# A minibinder against YafP, side chain by side chain

The target was the putative N-acetyltransferase YafP from Pirellulaceae.

Target sequence: MRMDVRQAKPEEYPVLWQLFHDTVHHVNRKDYTSQQLAAWAPDEVDLSRWALRMEGVGPMVVVIGDEIVGFSDVQADGLVDMFYVHHRWQRKGVGSRLFAEIHRRTEQMKLHELHSHVSITACPFFESHGFKVVTPQQVTINGVTLKNFLMKKPLSV

Starting binder sequence: MVRAEEVRAELRRRFGPEQVDHQGWMEAHLQYILELLVRSEDPRALAERIVRLYERRRPASPRRRRQVRRLRRNLLAAAEFIERQ

This is the structural model for those sequences.
């Protein structure tokens, strides 16, 4: 099964919202309440704000058979800001393919460490890729508090 | 130069505001997509590419399938209108 990775195009940002929303409401329901999921990924979207966030994040997408199945990023300071794999494509190597591209970019960017704010649900997967929990956190989104983790991965020099 | 607001007004005229102005993720995305179409060198090709992104996600429900069909109709009509300007 071929997985191509490339930068998202602006016309794809609305589909990335749907992928994000679908993933949060199907995958993250294991560890978060319905109120927390609705605060994290509301049913109504301010697409102007979403598009600005996407432009700032600069996400890469994984494509299988012309379907976008996941997206992620890596920032100049080593932050992995977003990491989403569609719930129908879980456990098929999409997340690992994203990390492979992130790692390739870290070499070009000369990064010494990655960090991310990782959901309870995604924590075991990030651990399997060499991230370690540094600090449990609570974040407030739209007045609702959710637990996550600051996780870091040291990169070899 | 045609503006996204003029395209949206034409869609409302052709199909009625209830088919254009609903509050759902597809309808909330329409204004953003129209802004891309009016700036495109090939609005028809872009409209088709956008619609295919949603169609290839294999909508799981009759409601989502209706929303994608509505999007296809609206974007192709928008591209046609833009090309005539």
């Amino acid at each position: 099964m071929r997985m191509d990775v490339r930068q998202a195009k602006p016309e794809e940002y609305p589909v990335l919202w749907q992928l994000f929303h679908d993933t949060v409401h199907h995958v993250n329901r294991k560890d978060y309440t319905s109120q927390q999921l609705a605060a994290w990924a509301p049913d109504e979207v301010d697409l102007s704000r979403w598009a600005l966030r996407m432009e700032g994040v600069g996400p890469m997408v994984v494509v299988i058979g012309d379907e976008i199945v996941g997206f992620s990023d890596v920032q100049a300071d080593g932050l992995v800001d977003m990491f989403y794999v569609h719930h129908r494509w879980q456990r098929k190597g999409v997340g690992s393919r994203l990390f492979a591209e992130i790692h390739r970019r870290t070499e070009q960017m000369k990064l010494h460490e990655l960090h991310s704010h990782v959901s309870i649900t995604a924590c075991p997967f990030f651990e399997s890729h060499g991230f370690k929990v540094v600090t449990p956190q609570q974040v407030t989104i739209n007045g609702v508090t959710l637990k996550n983790f600051l996780m870091k991965k040291p990169l070899s020099v | 130069m045609v503006r996204a607001e003029e395209v949206r007004a034409e869609l409302r005229r052709r199909f009625g505001p209830e088919q254009v102005d609903h509050q759902g993720w597809m309808e909330a995305h329409l204004q953003y997509i129209l802004e891309l179409l009016v700036r495109s060198e090939d609005p028809r090709a872009l409209a088709e590419r956008i619609v295919r992104l949603y169609e290839r996600r294999r909508p799981a429900s009759p409601r989502r399938r209706r929303q994608v069909r509505r999007l296809r109709r609206n974007l192709l009509a928008a591209a046609e209108f833009i090309e005539r300007q």

All structures and binding effects described here were predicted by computation, and none was measured.

## Around the target's Pro10 and Glu11

The predicted consequence of changing binder tyrosine 32 to aspartate was greatly weakened binding. Tyr32, on helix 3, had hydrogen-bonded to the backbone of target Pro10 and rested against Pro10, Pro14, Leu47 and Ala51. The mutant could not be placed reliably, probably because a short, charged side chain suited this nonpolar patch poorly. The starting sequence remained the working design.

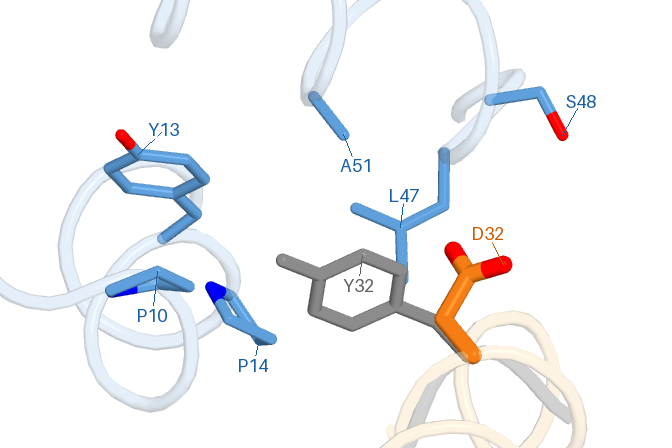
Tyrosine 32 (gray) to aspartate (orange), overlaid on the earlier pose, with target Pro10, Pro14, Leu47 and Ala51 in blue. Here and below, any dashes link polar atoms that lie close in one sampled model; only those that persist from model to model count as bonds in the text.

When leucine 46 to arginine was assessed, the binder was predicted to underperform the working design. Leu46, on helix 4, had packed against target Glu11. Although arginine can pair with glutamate, no dependable complex emerged, suggesting that fit mattered more here than opposite charge.

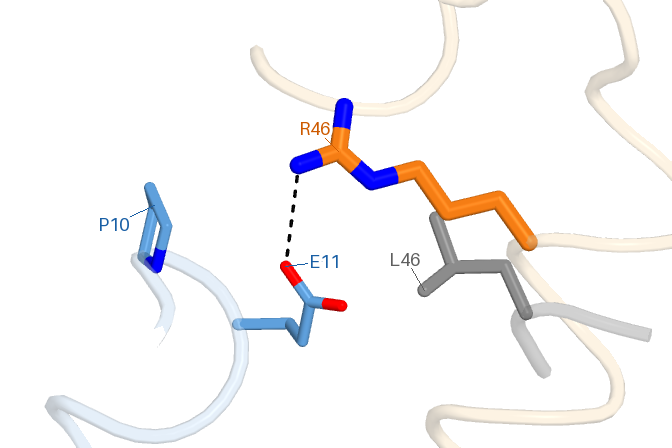
Leucine 46 to arginine, beside target Pro10 and Glu11.

Against YafP, the design combining leucine 46 to alanine with arginine 64 to leucine was a far worse predicted binder. It shortened the side chain touching target Glu11 and removed the helix 5 charge that had paired with target Asp22. Its position on the target was uncertain, and neither mutation could be blamed alone.

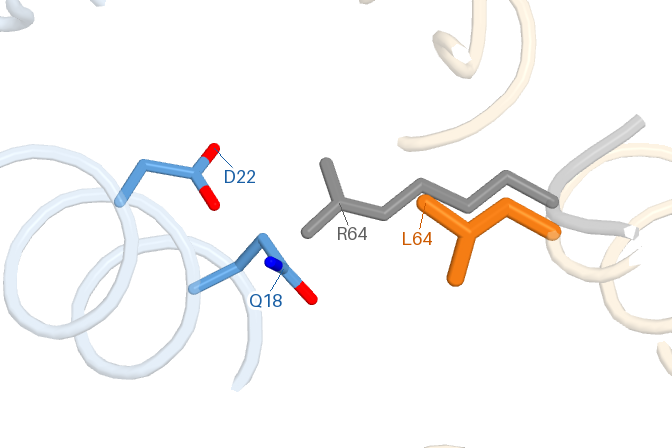
Arginine 64 to leucine, near target Gln18 and Asp22.

## Around the target's Val15, Asp22 and Asp66

Once arginine 56 to tyrosine and arginine 64 to histidine were in the sequence, predicted affinity was essentially unchanged. Binder Tyr56 still leaned on target Asp66, without the former salt bridge, while binder His64 lost the bridge to target Asp22 and found no lasting partner. Both bridges looked dispensable, as exposed ion pairs often are. The mutations were not kept.

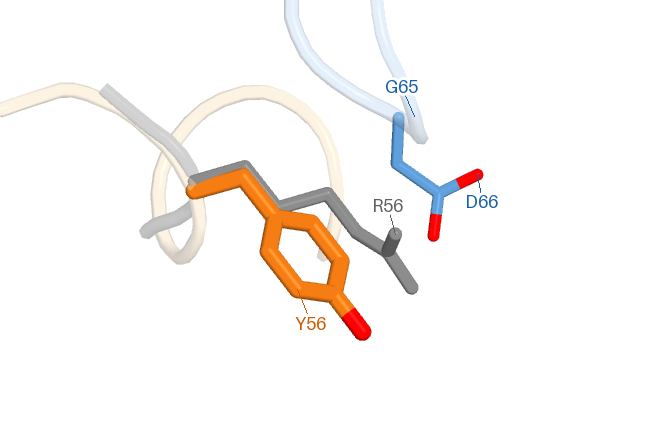
Arginine 56 to tyrosine, beside target Gly65 and Asp66.

The modelled affinity of a design carrying tyrosine 32 to leucine and arginine 57 to tyrosine appeared far lower than the working design's. Binder Arg57 had touched target Gln18 and Leu19, paired with Asp22 and made a backbone hydrogen bond to Arg88. No convincing complex formed, which could have reflected disruption there, loss of the binder's Tyr32 ring and hydroxyl, or both.

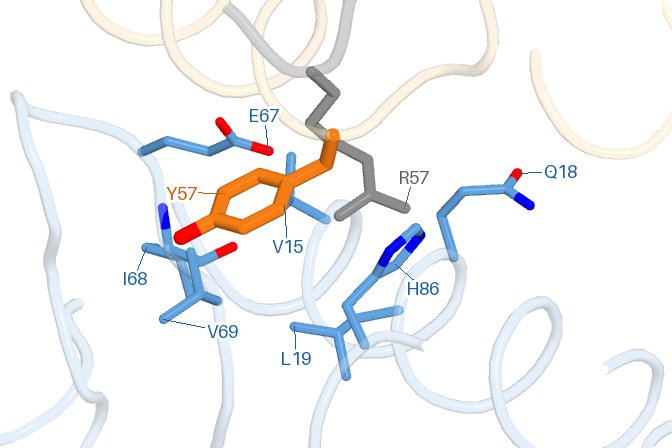
Arginine 57 to tyrosine, overlaid on the earlier pose, near target Val15, Gln18, Leu19 and Ile68.

With arginine 56 to phenylalanine and arginine 57 to glutamate in place, the binder was predicted to underperform the working design. Its residue 56 moved from target Asp66 to Glu67, and its Arg52 took over the Asp66 bridge. Binder Glu57 held no stable contact, perhaps repelled by nearby acids, while binder Trp25 and His29 lost target Gln18 and Trp17, respectively.

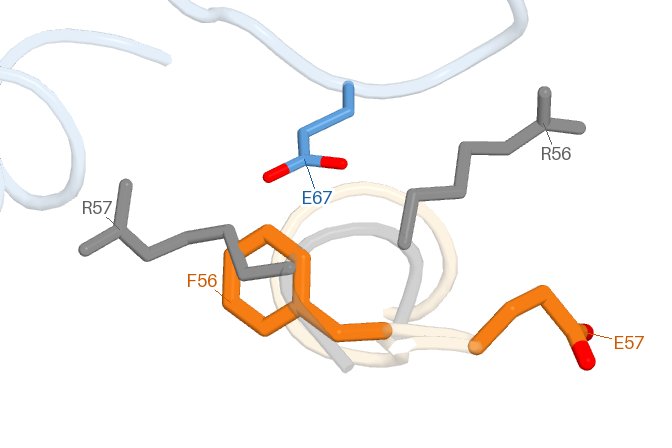
Arginine 56 to phenylalanine and arginine 57 to glutamate near target Glu67, with the old binder overlaid on the new pose.

Changing leucine 53 to isoleucine and tyrosine 54 to phenylalanine greatly weakened predicted binding. On binder helix 4, Leu53 had covered target Glu12 and Val15, and its neighbor Tyr54 had covered target Pro14 and Val15. The mutations only moved a branch and removed a hydroxyl, yet left no trustworthy placement, hinting at a tight requirement at one or both positions.

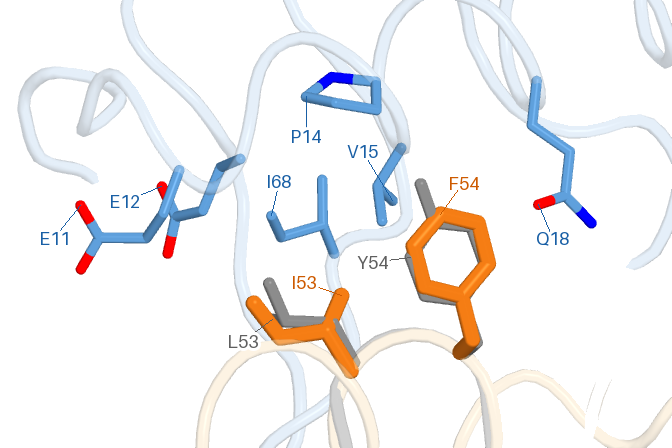
Leucine 53 to isoleucine and tyrosine 54 to phenylalanine, near target Glu12, Pro14 and Val15.

Assessed alone, arginine 64 to lysine was predicted to perform like the working design. Lysine kept the charge but lost the bridge to target Asp22, and binder His29 slipped off target Trp17. Neither contact seemed essential.

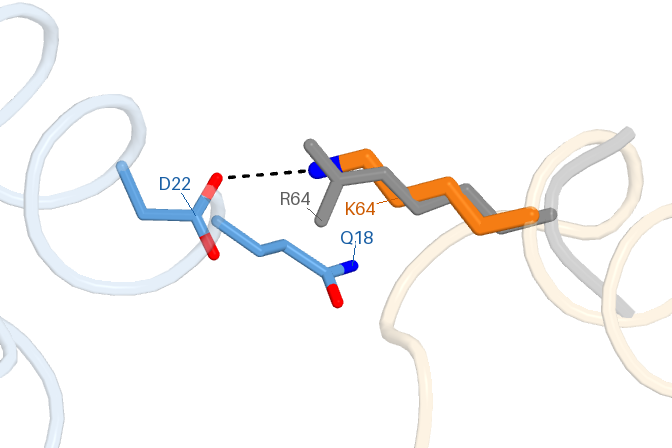
Arginine 64 to lysine, near target Gln18 and Asp22.

Toward this target, the arginine 56 to asparagine design was about as good a predicted binder as the working design. Asparagine only grazed target Asp66 and Glu67. The bridges to target Asp66 and Asp22 both disappeared, as did the contact with target Trp17, again at little apparent cost. The working design was still the starting sequence.

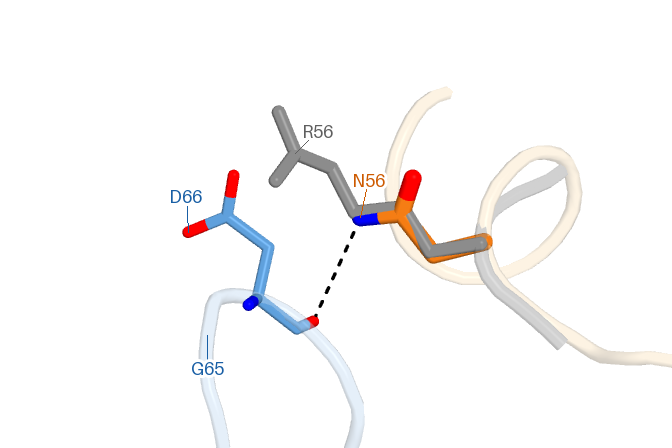
Arginine 56 to asparagine, beside target Gly65 and Asp66.

Once arginine 57 to glutamine was introduced, predicted affinity was higher. The residue exchanged its earlier contacts, including the bridge to target Asp22, for packing on target Val15 and a hydrogen bond to the backbone of target Ile68. A shorter, neutral side chain apparently fitted better between the target's helix and strand. This became the working design.

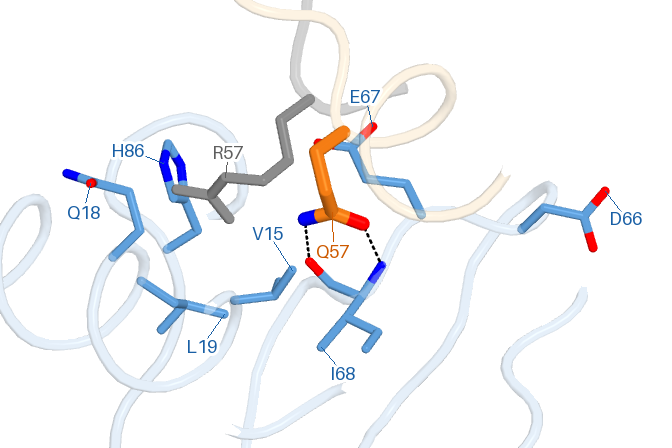
Arginine 57 to glutamine, among target Val15, Gln18, Ile68 and His86.

## Along binder helices 3, 4 and 5

Compared with the new working design, one adding leucine 46 to isoleucine and arginine 56 to methionine showed far lower computed affinity. Binder Ile46 still touched target Glu11. Binder residue 56 shifted from target Asp66 to Glu67, and binder Arg52 paired with the vacated aspartate. These modest changes did not explain so large a loss.

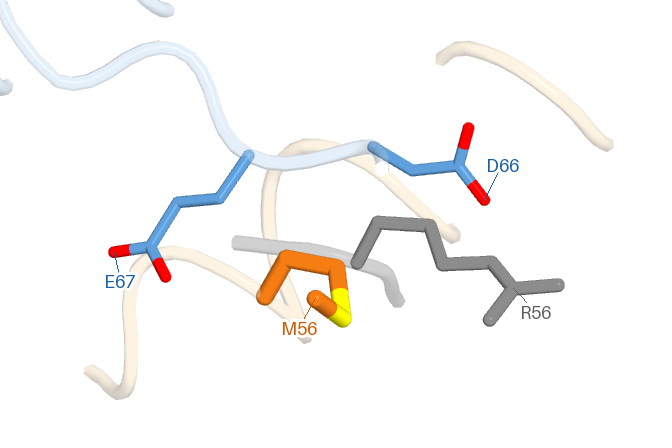
Arginine 56 to methionine, beside target Asp66 and Glu67.

With tyrosine 54 to valine in place, the binder fell short of the working design in the prediction. Valine hardly reached target Val15, which tyrosine had covered, and binder Leu53 lost that residue too. Binder Arg58 also came near the like charge of target Arg88. Thinner packing was a likely cause.

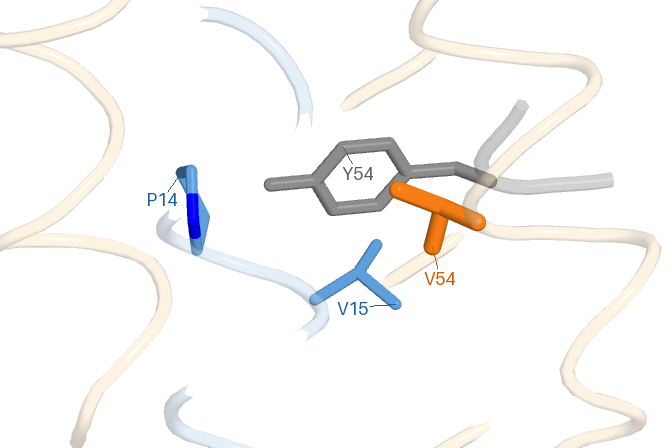
Tyrosine 54 to valine, near target Pro14 and Val15.

The computed result of tyrosine 32 to tryptophan was much weaker binding. Tyrosine had bonded to the backbone of target Pro10 while lying on Pro14, Leu47 and Ala51, whereas tryptophan gave no credible complex. An aromatic ring alone seemed insufficient, so tyrosine's size or hydroxyl probably mattered.

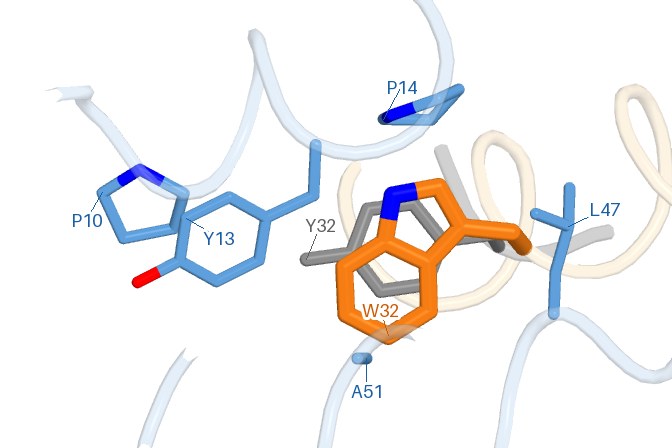
Tyrosine 32 to tryptophan, among target Pro10, Pro14, Leu47 and Ala51.

When leucine 53 to asparagine and glutamine 57 to isoleucine were assessed together, predicted binding fell far below the working design's. Binder Leu53 had nestled against target Glu12, Val15 and Ile68, and the mutant had no reliable placement. A polar amide may have suited that largely nonpolar surface poorly, although isoleucine also lacked the amide of binder Gln57, which had bonded to target Ile68.

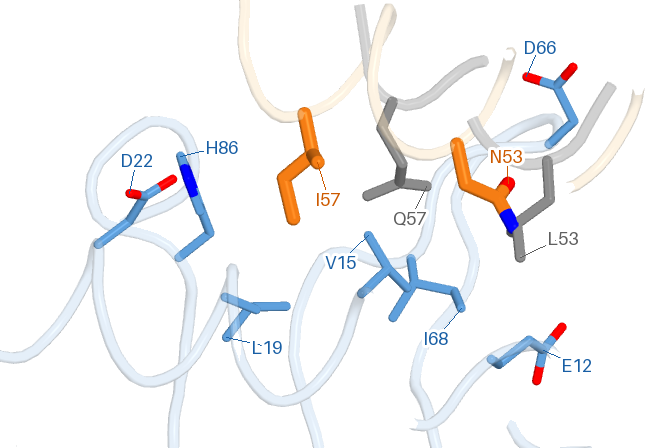
Leucine 53 to asparagine and glutamine 57 to isoleucine, near target Glu12, Val15 and Ile68.

Against YafP, the leucine 53 to tyrosine design was a far worse predicted binder. Leucine's packing on target Glu12, Val15 and Ile68 gave way to an uncertain arrangement. The ring was plausibly too bulky, and all the replacements tried here were consistent with a need for leucine's particular shape.

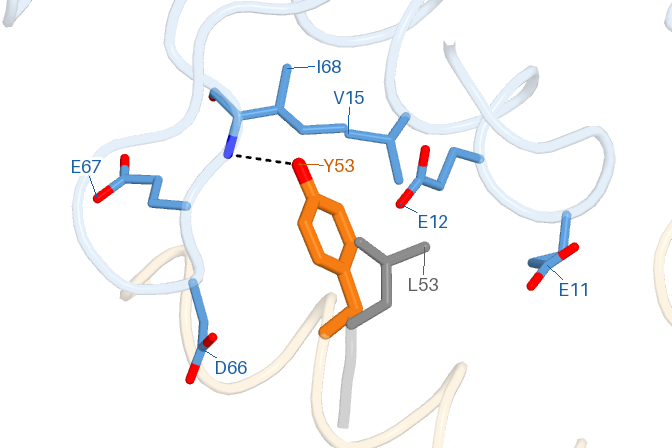
Leucine 53 to tyrosine, among target Glu12, Val15 and Ile68.

Once glutamine 57 to leucine and arginine 64 to phenylalanine were in the sequence, predicted affinity was far higher. Binder Leu57 gave up the bond to target Ile68 but packed on Val15, Gln18 and His86. Binder Phe64 stayed against target Gln18 without arginine's bridge to Asp22.

Elsewhere, binder Trp25 reached target Trp17, binder Ala28 met target Val45, and binder Tyr54 hydrogen-bonded to the backbone of target Pro14. Binder His29 and Leu36 released target Pro14 and Pro10, respectively. Broader nonpolar packing may have driven the gain, though neither mutation was tested alone. Both were kept.

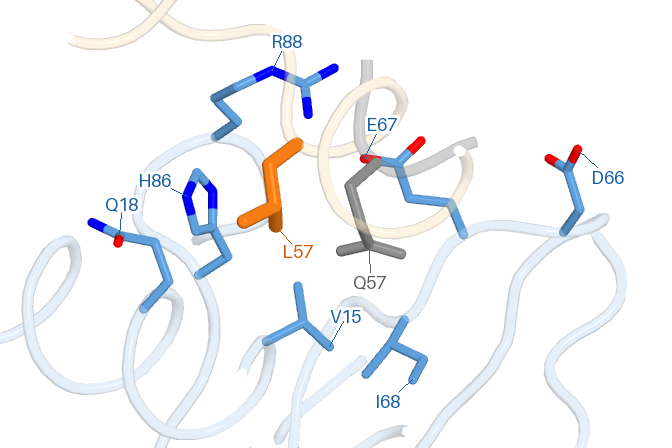
Glutamine 57 to leucine, among target Val15, Gln18, Ile68 and His86.

## The whole interface

The best design overall differed from the start by arginine 57 to leucine and arginine 64 to phenylalanine, and was predicted to bind far better.

Final binder sequence: MVRAEEVRAELRRRFGPEQVDHQGWMEAHLQYILELLVRSEDPRALAERIVRLYERLRPASPRFRRQVRRLRRNLLAAAEFIERQ

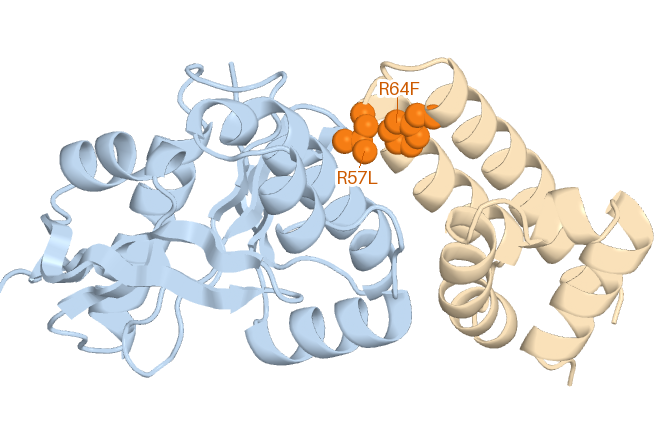
The final complex, with the target pale blue, the binder pale orange, and the changed binder side chains, Leu57 and Phe64, as orange spheres.

The predictions favored close packing along the target's helix from Pro10 to Gln18, supported by hydrogen bonds to its backbone. On the binder, that meant tyrosines at 32 and 54, each offering a ring and a hydroxyl, and leucines at 46 and 53. At 57, neutral glutamine beat arginine, and leucine did best when accompanied by phenylalanine at 64.

Salt bridges from binder positions 56 and 64 appeared optional. The predictions argued against aspartate or tryptophan at 32, arginine at 46, a bulky ring at 53 and a small side chain at 54. Even conservative swaps at 46, 53 and 54 deserved caution, although those were tried only in pairs.